# Recognizing a Helical Face of Cro Protein with a Nanobody

An exposed helix that mixes polar and aliphatic side chains poses a double problem. A binder must cover the hydrocarbon closely enough to exclude water, while offering new partners to the polar groups it buries alongside. The target here, Cro protein, presents such a helix, flanked by loops that carry charged residues.

Target sequence: MARSEIEVGELYMILKDRKQLASVMIVQGISQRELAKAAGWKSHSYLGRLLRGEKRTLDGDAALRIAHRLGMPVDMLFLTVVSEKTGSEIRSSDTKRGVA

Starting nanobody: EVQLVESGGGLVQAGGSLRLSCAASGFTSSNYFVYWYRQAPGKQRVVVASITSGGRTGYSNSVKGRFTISRDNAKNTVYLQMNSLKPEDTAVYYCARLDSYEDGYSVHWGQGTQVTVSS

Predicted structure:
Amino acid sequence: MARSEIEVGELYMILKDRKQLASVMIVQGISQRELAKAAGWKSHSYLGRLLRGEKRTLDGDAALRIAHRLGMPVDMLFLTVVSEKTGSEIRSSDTKRGVA
Amino acid sequence: EVQLVESGGGLVQAGGSLRLSCAASGFTSSNYFVYWYRQAPGKQRVVVASITSGGRTGYSNSVKGRFTISRDNAKNTVYLQMNSLKPEDTAVYYCARLDSYEDGYSVHWGQGTQVTVSS
Repeated sequence: MARSEIEVGELYMILKDRKQLASVMIVQGISQRELAKAAGWKSHSYLGRLLRGEKRTLDGDAALRIAHRLGMPVDMLFLTVVSEKTGSEIRSSDTKRGVA
Repeated sequence: EVQLVESGGGLVQAGGSLRLSCAASGFTSSNYFVYWYRQAPGKQRVVVASITSGGRTGYSNSVKGRFTISRDNAKNTVYLQMNSLKPEDTAVYYCARLDSYEDGYSVHWGQGTQVTVSS
């Protein structure tokens, strides 16, 4: 499991509404394990934290993969933010994969 | 027996308006979410608008400011008002409804309604 800090000026994503994420997963029949795999994460632990509201941030690649898997425009699920301070935590991909 | 029936699609000139309805029958829950999806030819089905059980709405950037989702609980119907239509809005539009219960949830999809926007 990889965590990375972002630098000033880097982009990251904030989950707008955890309940919307949960509901669209149910509508699409996608488990936390399946969606975490799509995000490039080895476990679904962080996705669970997002769904419980304990975390809201993630890197752009994971956000794009989640949105794509769910048939959701990325802008409906996530807000793109430019970091204004060093040290913000994000969840990055555990395994690199080509875009399908 | 529960049913979702979409209506209100059709052919319209660019710049025009349509109002889609997603009429529900047989549902007893007032605790539900509705998504409007659309599927253009050769493309993935994607969400364009949503309304939560609490009434919070969401829109894709491609339709924000032009489309409005609303619901009338007395009529058990969710609407999608589509204004300033563009040819790229041409698609089959589907409503999907998620109902929450004490011990689970159910998902239902309508059969879709065609919207065609000519230039």

Residues are numbered sequentially along each chain, without an antibody numbering scheme. All structures and effects on binding are computational judgments drawn from a predicted interface, and none is measured.

In the starting model, binder Y35 in CDR1 lies against target Q20, S23, V24 and V27, with binder F33 beside target S23. CDR3 residues L98, Y105 and V107 gather around target I26, while the nanobody's framework reaches target V27, Q28 and the region from H68 to M76. Each variant is made from the best design so far, the incumbent, and compared with it.

## S50T and V107M

When S50T and V107M are applied, contact with the target should weaken sharply. In the incumbent, binder S50 hydrogen-bonds to target Q20, and binder V107 rests on target I26 and V27. Both replacements add bulk and may crowd these contacts, but the variant has no reliable modelled pose, and neither change can be singled out.

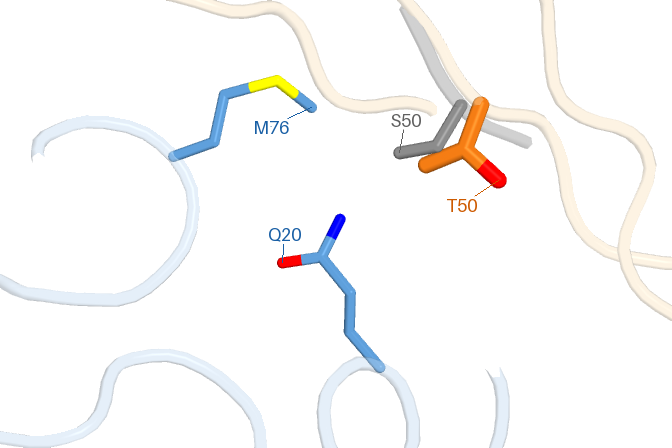
S50T overlaid on the incumbent's pose near target Q20 and M76, with the old side chain gray, the new one orange and target residues blue. In every panel, a dashed line is a polar contact in that particular model; the description keeps to bonds found in a majority of the models.

## A96I and V107R

The variant carrying A96I and V107R has much lower predicted affinity than the incumbent. Binder A96 only grazes target V27, part of the patch that binder V107 covers. Isoleucine may need more room than exists there, and arginine would bring charge to an aliphatic surface. No dependable structure emerges to test either idea.

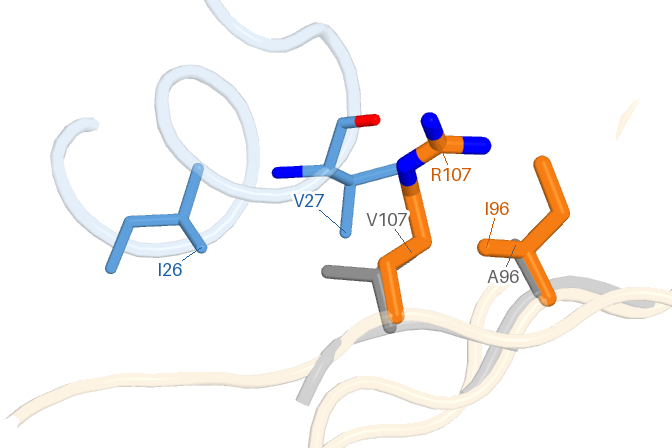
A96I and V107R overlaid on the incumbent's pose, with target I26 and V27.

## Y35R and V107I

With Y35R and V107I, the binder is predicted to grip the target far worse. Binder Y35 hydrogen-bonds to target S23 and the backbone of Q20 while its ring covers the helix. A flexible, charged arginine is plausibly a poor substitute, although the variant's placement is uncertain and the larger residue at binder position 107 may contribute.

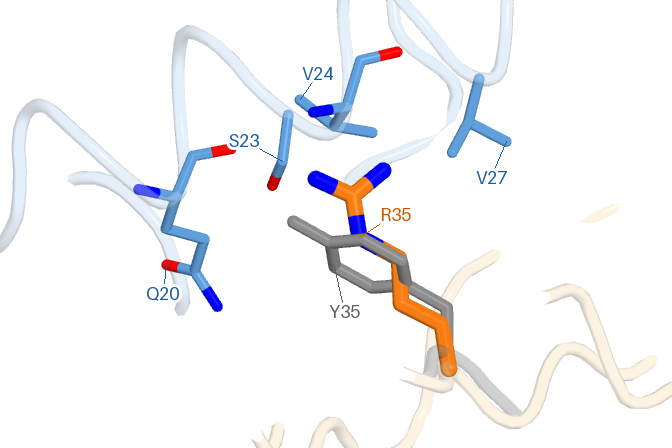
Y35R overlaid on the incumbent's pose, with target Q20, S23, V24 and V27.

## R56Y and V107F

When R56Y and V107F are applied, binding is expected to weaken greatly. Binder R56 makes only glancing contact with target D17, whereas binder V107 sits directly on target I26 and V27. A phenyl ring may not fit where valine does, but the paired changes and an unresolved pose leave this an inference.

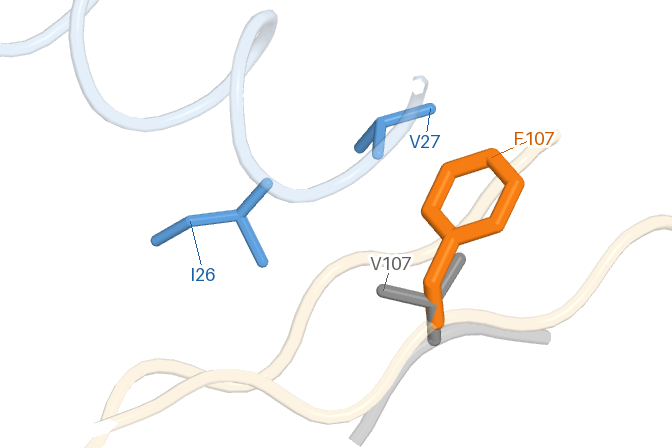
V107F overlaid on the incumbent's pose, with target I26 and V27.

## Y59S and Y105I

The variant with Y59S and Y105I falls far below the incumbent in computed affinity. It removes one ring that brushes target D75 and M76 and another that leans on target I26. No trustworthy complex is predicted, and the old contacts do not reveal which change does the damage.

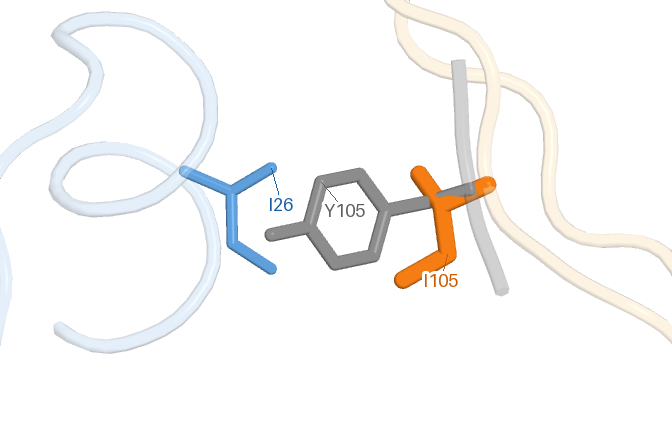
Y105I overlaid on the incumbent's pose, with target I26.

## V107A

With V107A alone, the modelled grip is far worse. Alanine lacks the methyl branches with which valine meets target I26 and V27, and the binder no longer settles convincingly on the target. This change isolates binder position 107 and suggests that covering the aliphatic patch matters to the whole interface.

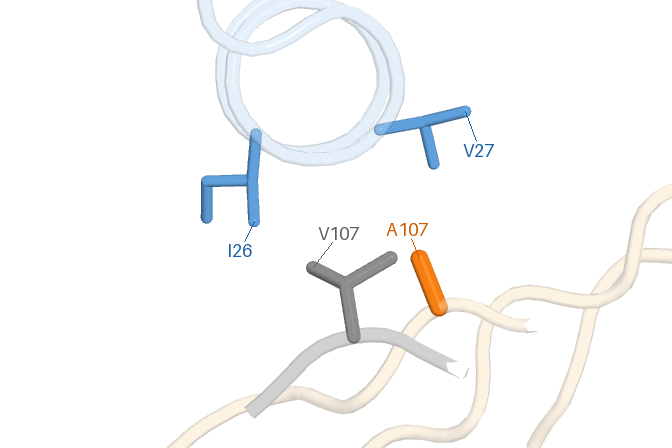
V107A beside target I26 and V27.

## R56S

When R56S is applied, predicted binding persists essentially unchanged. The arginine only skims target D17, and serine finds no lasting partner, so little appears to be at stake here in this design. The change is not kept.

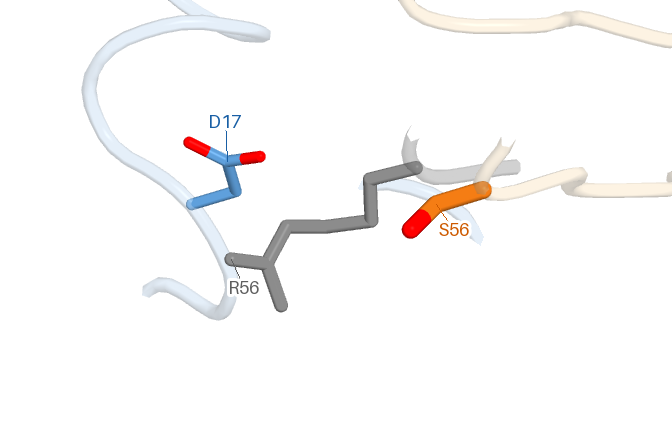
R56S beside target D17.

## F33H and Y35S

The variant bearing F33H and Y35S shows a steep drop in predicted affinity. Histidine makes the ring next to target S23 more polar, and serine keeps a hydroxyl at binder position 35 but loses tyrosine's reach and surface. Poorer coverage of the helix is a likely cause, though the variant cannot be placed with confidence.

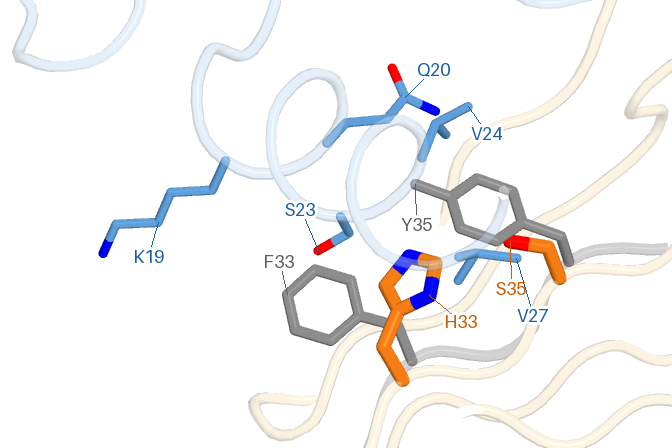
F33H and Y35S with target K19, Q20, S23, V24 and V27.

## Y35W and Y105V

With Y35W and Y105V, the binder is expected to hold the target far less well. Tryptophan is aromatic, but it is larger than tyrosine and lacks the hydroxyl suited to target S23 and the Q20 backbone. Valine shortens the side chain facing target I26. With no credible pose, either change could be responsible.

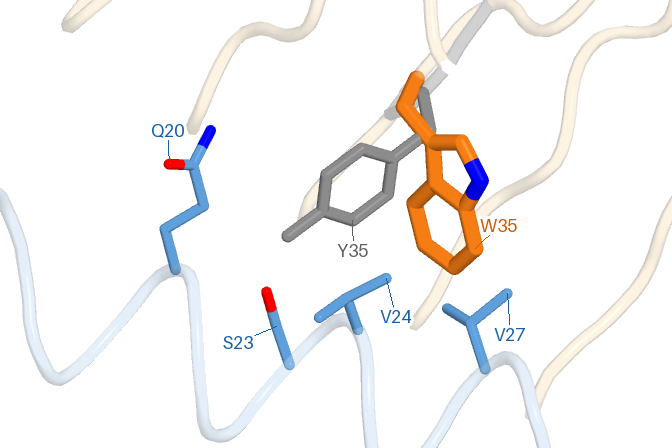
Y35W overlaid on the incumbent's pose, with target Q20, S23, V24 and V27.

## N31D and Y105N

When N31D and Y105N are applied, binding is predicted to strengthen, and the variant becomes the incumbent. Binder position 31 has no persistent contact before or after, and N105 touches target I26 more lightly than tyrosine does. Packing against target Q20 passes from binder Y35 to F33. These contacts do not readily explain the gain, and both changes go forward together.

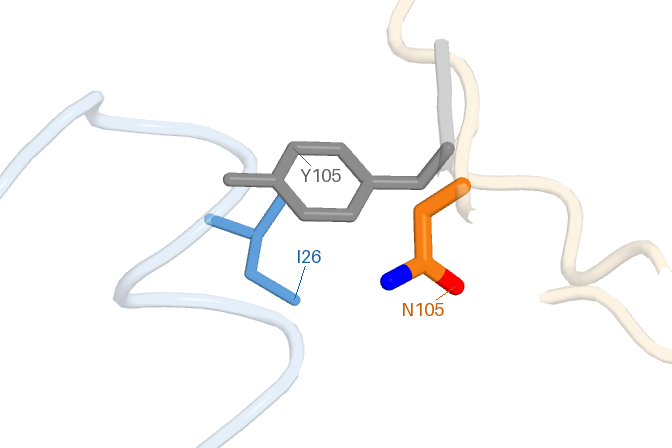
Y105N beside target I26.

## L98V and S100F

The variant adding L98V and S100F exceeds the incumbent in computed affinity and replaces it. Binder V98 retains leucine's contacts with target S23 and I26, while F100 lies against target K19 and S23, where serine had no stable contact.

The interface also adjusts elsewhere. Binder A96 closes on target V27 and binder Y35 on target S23, while some framework contacts lapse, including the backbone hydrogen bond from binder V47 to target G71. The new ring may outweigh those losses, but its effect is not separated from that of L98V.

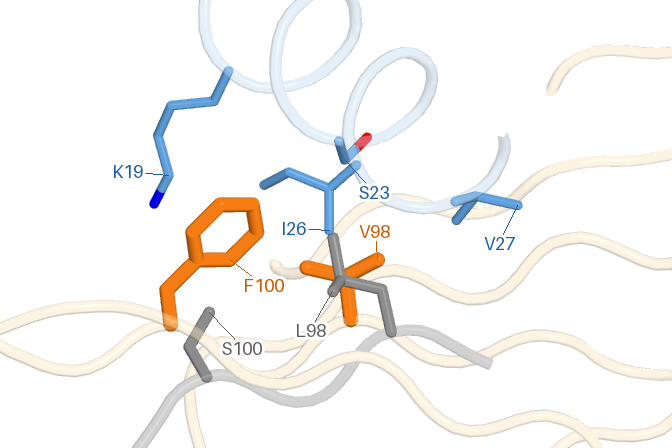
L98V and S100F with target K19, S23, I26 and V27.

## F33Y

With F33Y, the binder is predicted to grip the target better, and the change is carried forward. In the incumbent, phenylalanine lies against target K19 and Q20. Tyrosine preserves that packing, extends it to target D17 and S23, and hydrogen-bonds to D17. The gain probably comes from offering the carboxylate a donor without sacrificing the ring.

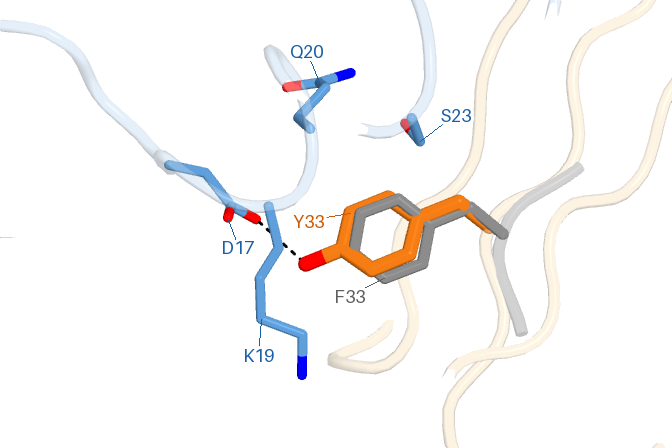
F33Y with target D17, K19, Q20 and S23.

## Y35N and V98W

When Y35N and V98W are applied, modelled binding weakens severely. Binder Y35 by now reaches target M72 as well as S23, V24 and V27, a span that asparagine is unlikely to cover. Tryptophan may also overfill the space by target S23 and I26. The prediction yields no reliable arrangement that could distinguish these causes.

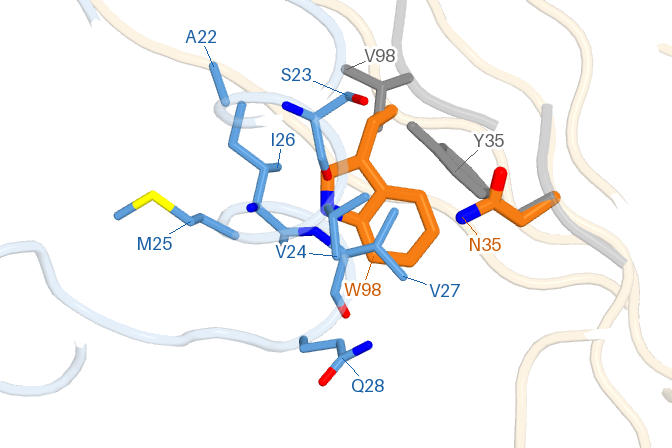
Y35N and V98W overlaid on the incumbent's pose, with target residues A22 through Q28.

## Y33D and Y35V

The variant combining Y33D and Y35V has far lower predicted affinity than the incumbent. Binder D33 hydrogen-bonds to target S23 but gives up D17, K19 and Q20. Binder V35 merely brushes target V24 and V27, and the tyrosine's hydrogen bonds vanish.

The incumbent's salt bridge from binder D31 to target K19 is also lost, as is the hydrogen bond from binder R56 to target Q20. Some framework contacts return, but apparently cannot make up for the missing rings.

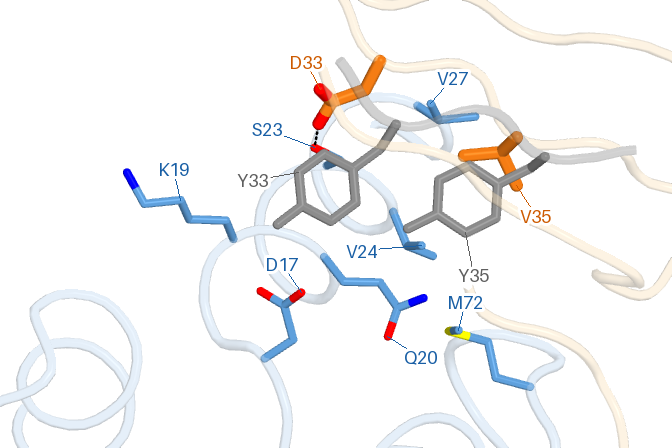
Y33D and Y35V with target D17, K19, Q20, S23, V24, V27 and M72.

## Y33N

With Y33N, the computed grip is worse. Asparagine hydrogen-bonds to target S23 in place of D17 and loses the ring's broad packing. Binder T52 gains contact with target Q20, but binder R56 loses its salt bridge to target D17 and its hydrogen bond to Q20. The tyrosine may therefore help organize neighboring polar contacts.

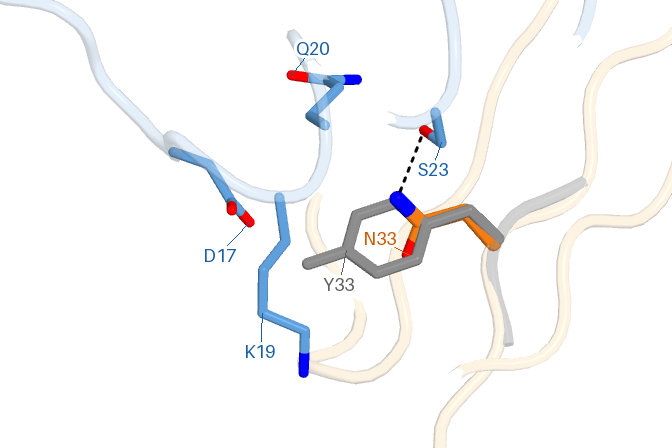
Y33N with target D17, K19, Q20 and S23.

## D31T

When D31T is applied, binding is expected to remain about the same, and the incumbent stands. The salt bridge to target K19 dwindles to a faint touch. Binder F100 gains packing against target A22 and I26, while binder Y35 loses packing against target S23. Either these shifts compensate, or the ion pair is worth little, as is common where water competes for the charges.

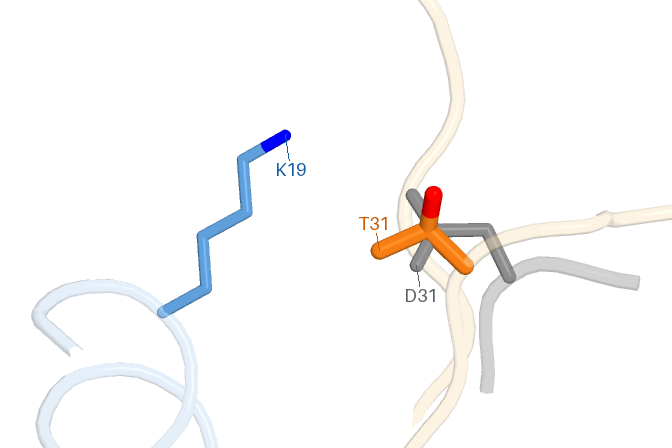
D31T beside target K19.

## Y33N and S50M

The variant pairing Y33N with S50M has lower modelled affinity than the incumbent. Binder N33 again bonds only to target S23. Binder M50 lies against target Q20 and M76 but forfeits serine's hydrogen bond to Q20. Elsewhere, new contacts form with target K16 and Q20, while others with M72 and I26 lapse. Since Y33N alone is also unfavorable, methionine offers no evident rescue, and its own effect remains unclear.

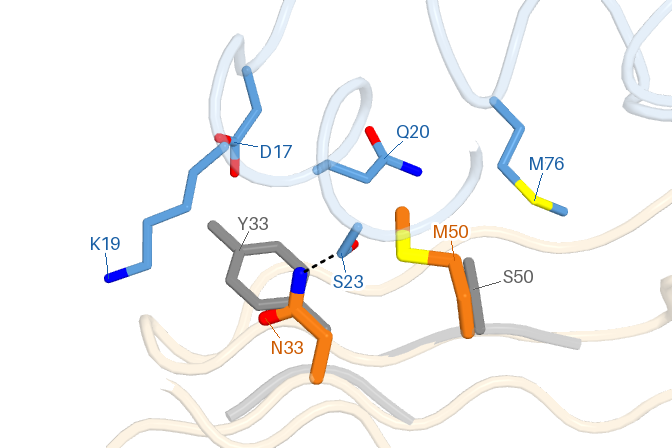
Y33N and S50M with target D17, K19, Q20, S23 and M76.

## Y33I

With Y33I, the binder is predicted to hold the target far more weakly. Isoleucine retains only the packing against target K19, and binder R56 loses its hydrogen bond to target Q20. The penalty exceeds that of asparagine, perhaps because a branched hydrocarbon supplies neither a flat ring nor a polar partner for this end of the helix.

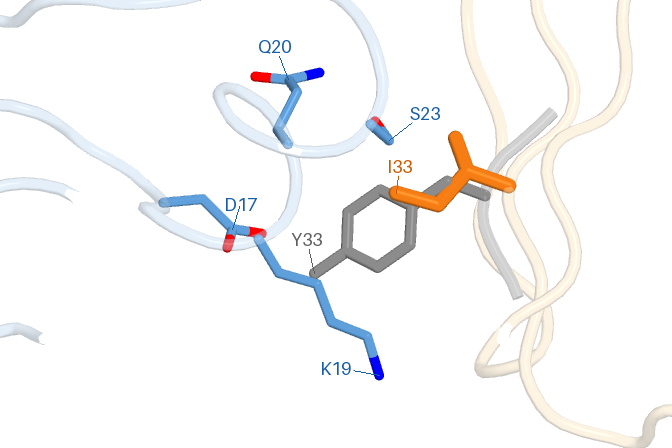
Y33I with target D17, K19, Q20 and S23.

## N31D, F33Y, L98V, S100F and Y105N together

The best design overall carries these five changes. Its predicted binding is far better than that of the starting nanobody, and its interface is modelled with confidence.

Final sequence: EVQLVESGGGLVQAGGSLRLSCAASGFTSSDYYVYWYRQAPGKQRVVVASITSGGRTGYSNSVKGRFTISRDNAKNTVYLQMNSLKPEDTAVYYCARVDFYEDGNSVHWGQGTQVTVSS

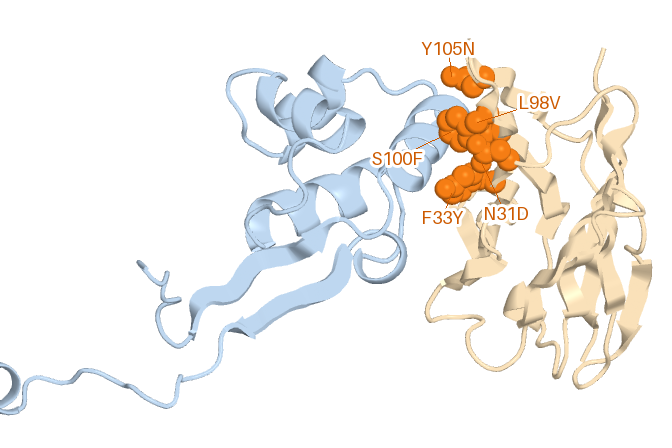
The whole final complex, with the target pale blue, the binder pale orange and the side chains that differ from the start as orange spheres.

## What this target asks of a binder

The predictions favor tyrosines at binder positions 33 and 35, where a ring can cover the helix while a hydroxyl satisfies its polar groups. The evidence is direct for Y33, which bonds to target D17 and outperforms phenylalanine, asparagine and isoleucine. Binder Y35 bonds to target S23 and the Q20 backbone, and every variant replacing it fares far worse, although each also carries a second change.

Over target I26 and V27, the predictions favor compact aliphatic packing from binder V107, supported by A96, V98 and the framework rings Y37 and W109. Binder V98 and F100 are favored as a pair, with the ring against target K19 and S23. Binder D31 and N105 are likewise favored as a pair, though threonine serves about equally at position 31.

Polar binder residues complete the modelled interface: S50 bonds to target Q20, R56 to target D17 and Q20, and K64 to target D75. Their individual worth in the final design is untested, and the result for D31T cautions against assuming that every salt bridge adds predicted affinity.

The predictions argue against removing either CDR1 tyrosine at positions 33 and 35, or trimming binder V107 to alanine. Larger or charged residues at 107 also look unfavorable, though they appear only in paired changes. The favored binder offers hydroxyl-bearing rings where the helix is polar and closely fitted hydrocarbon where it is aliphatic.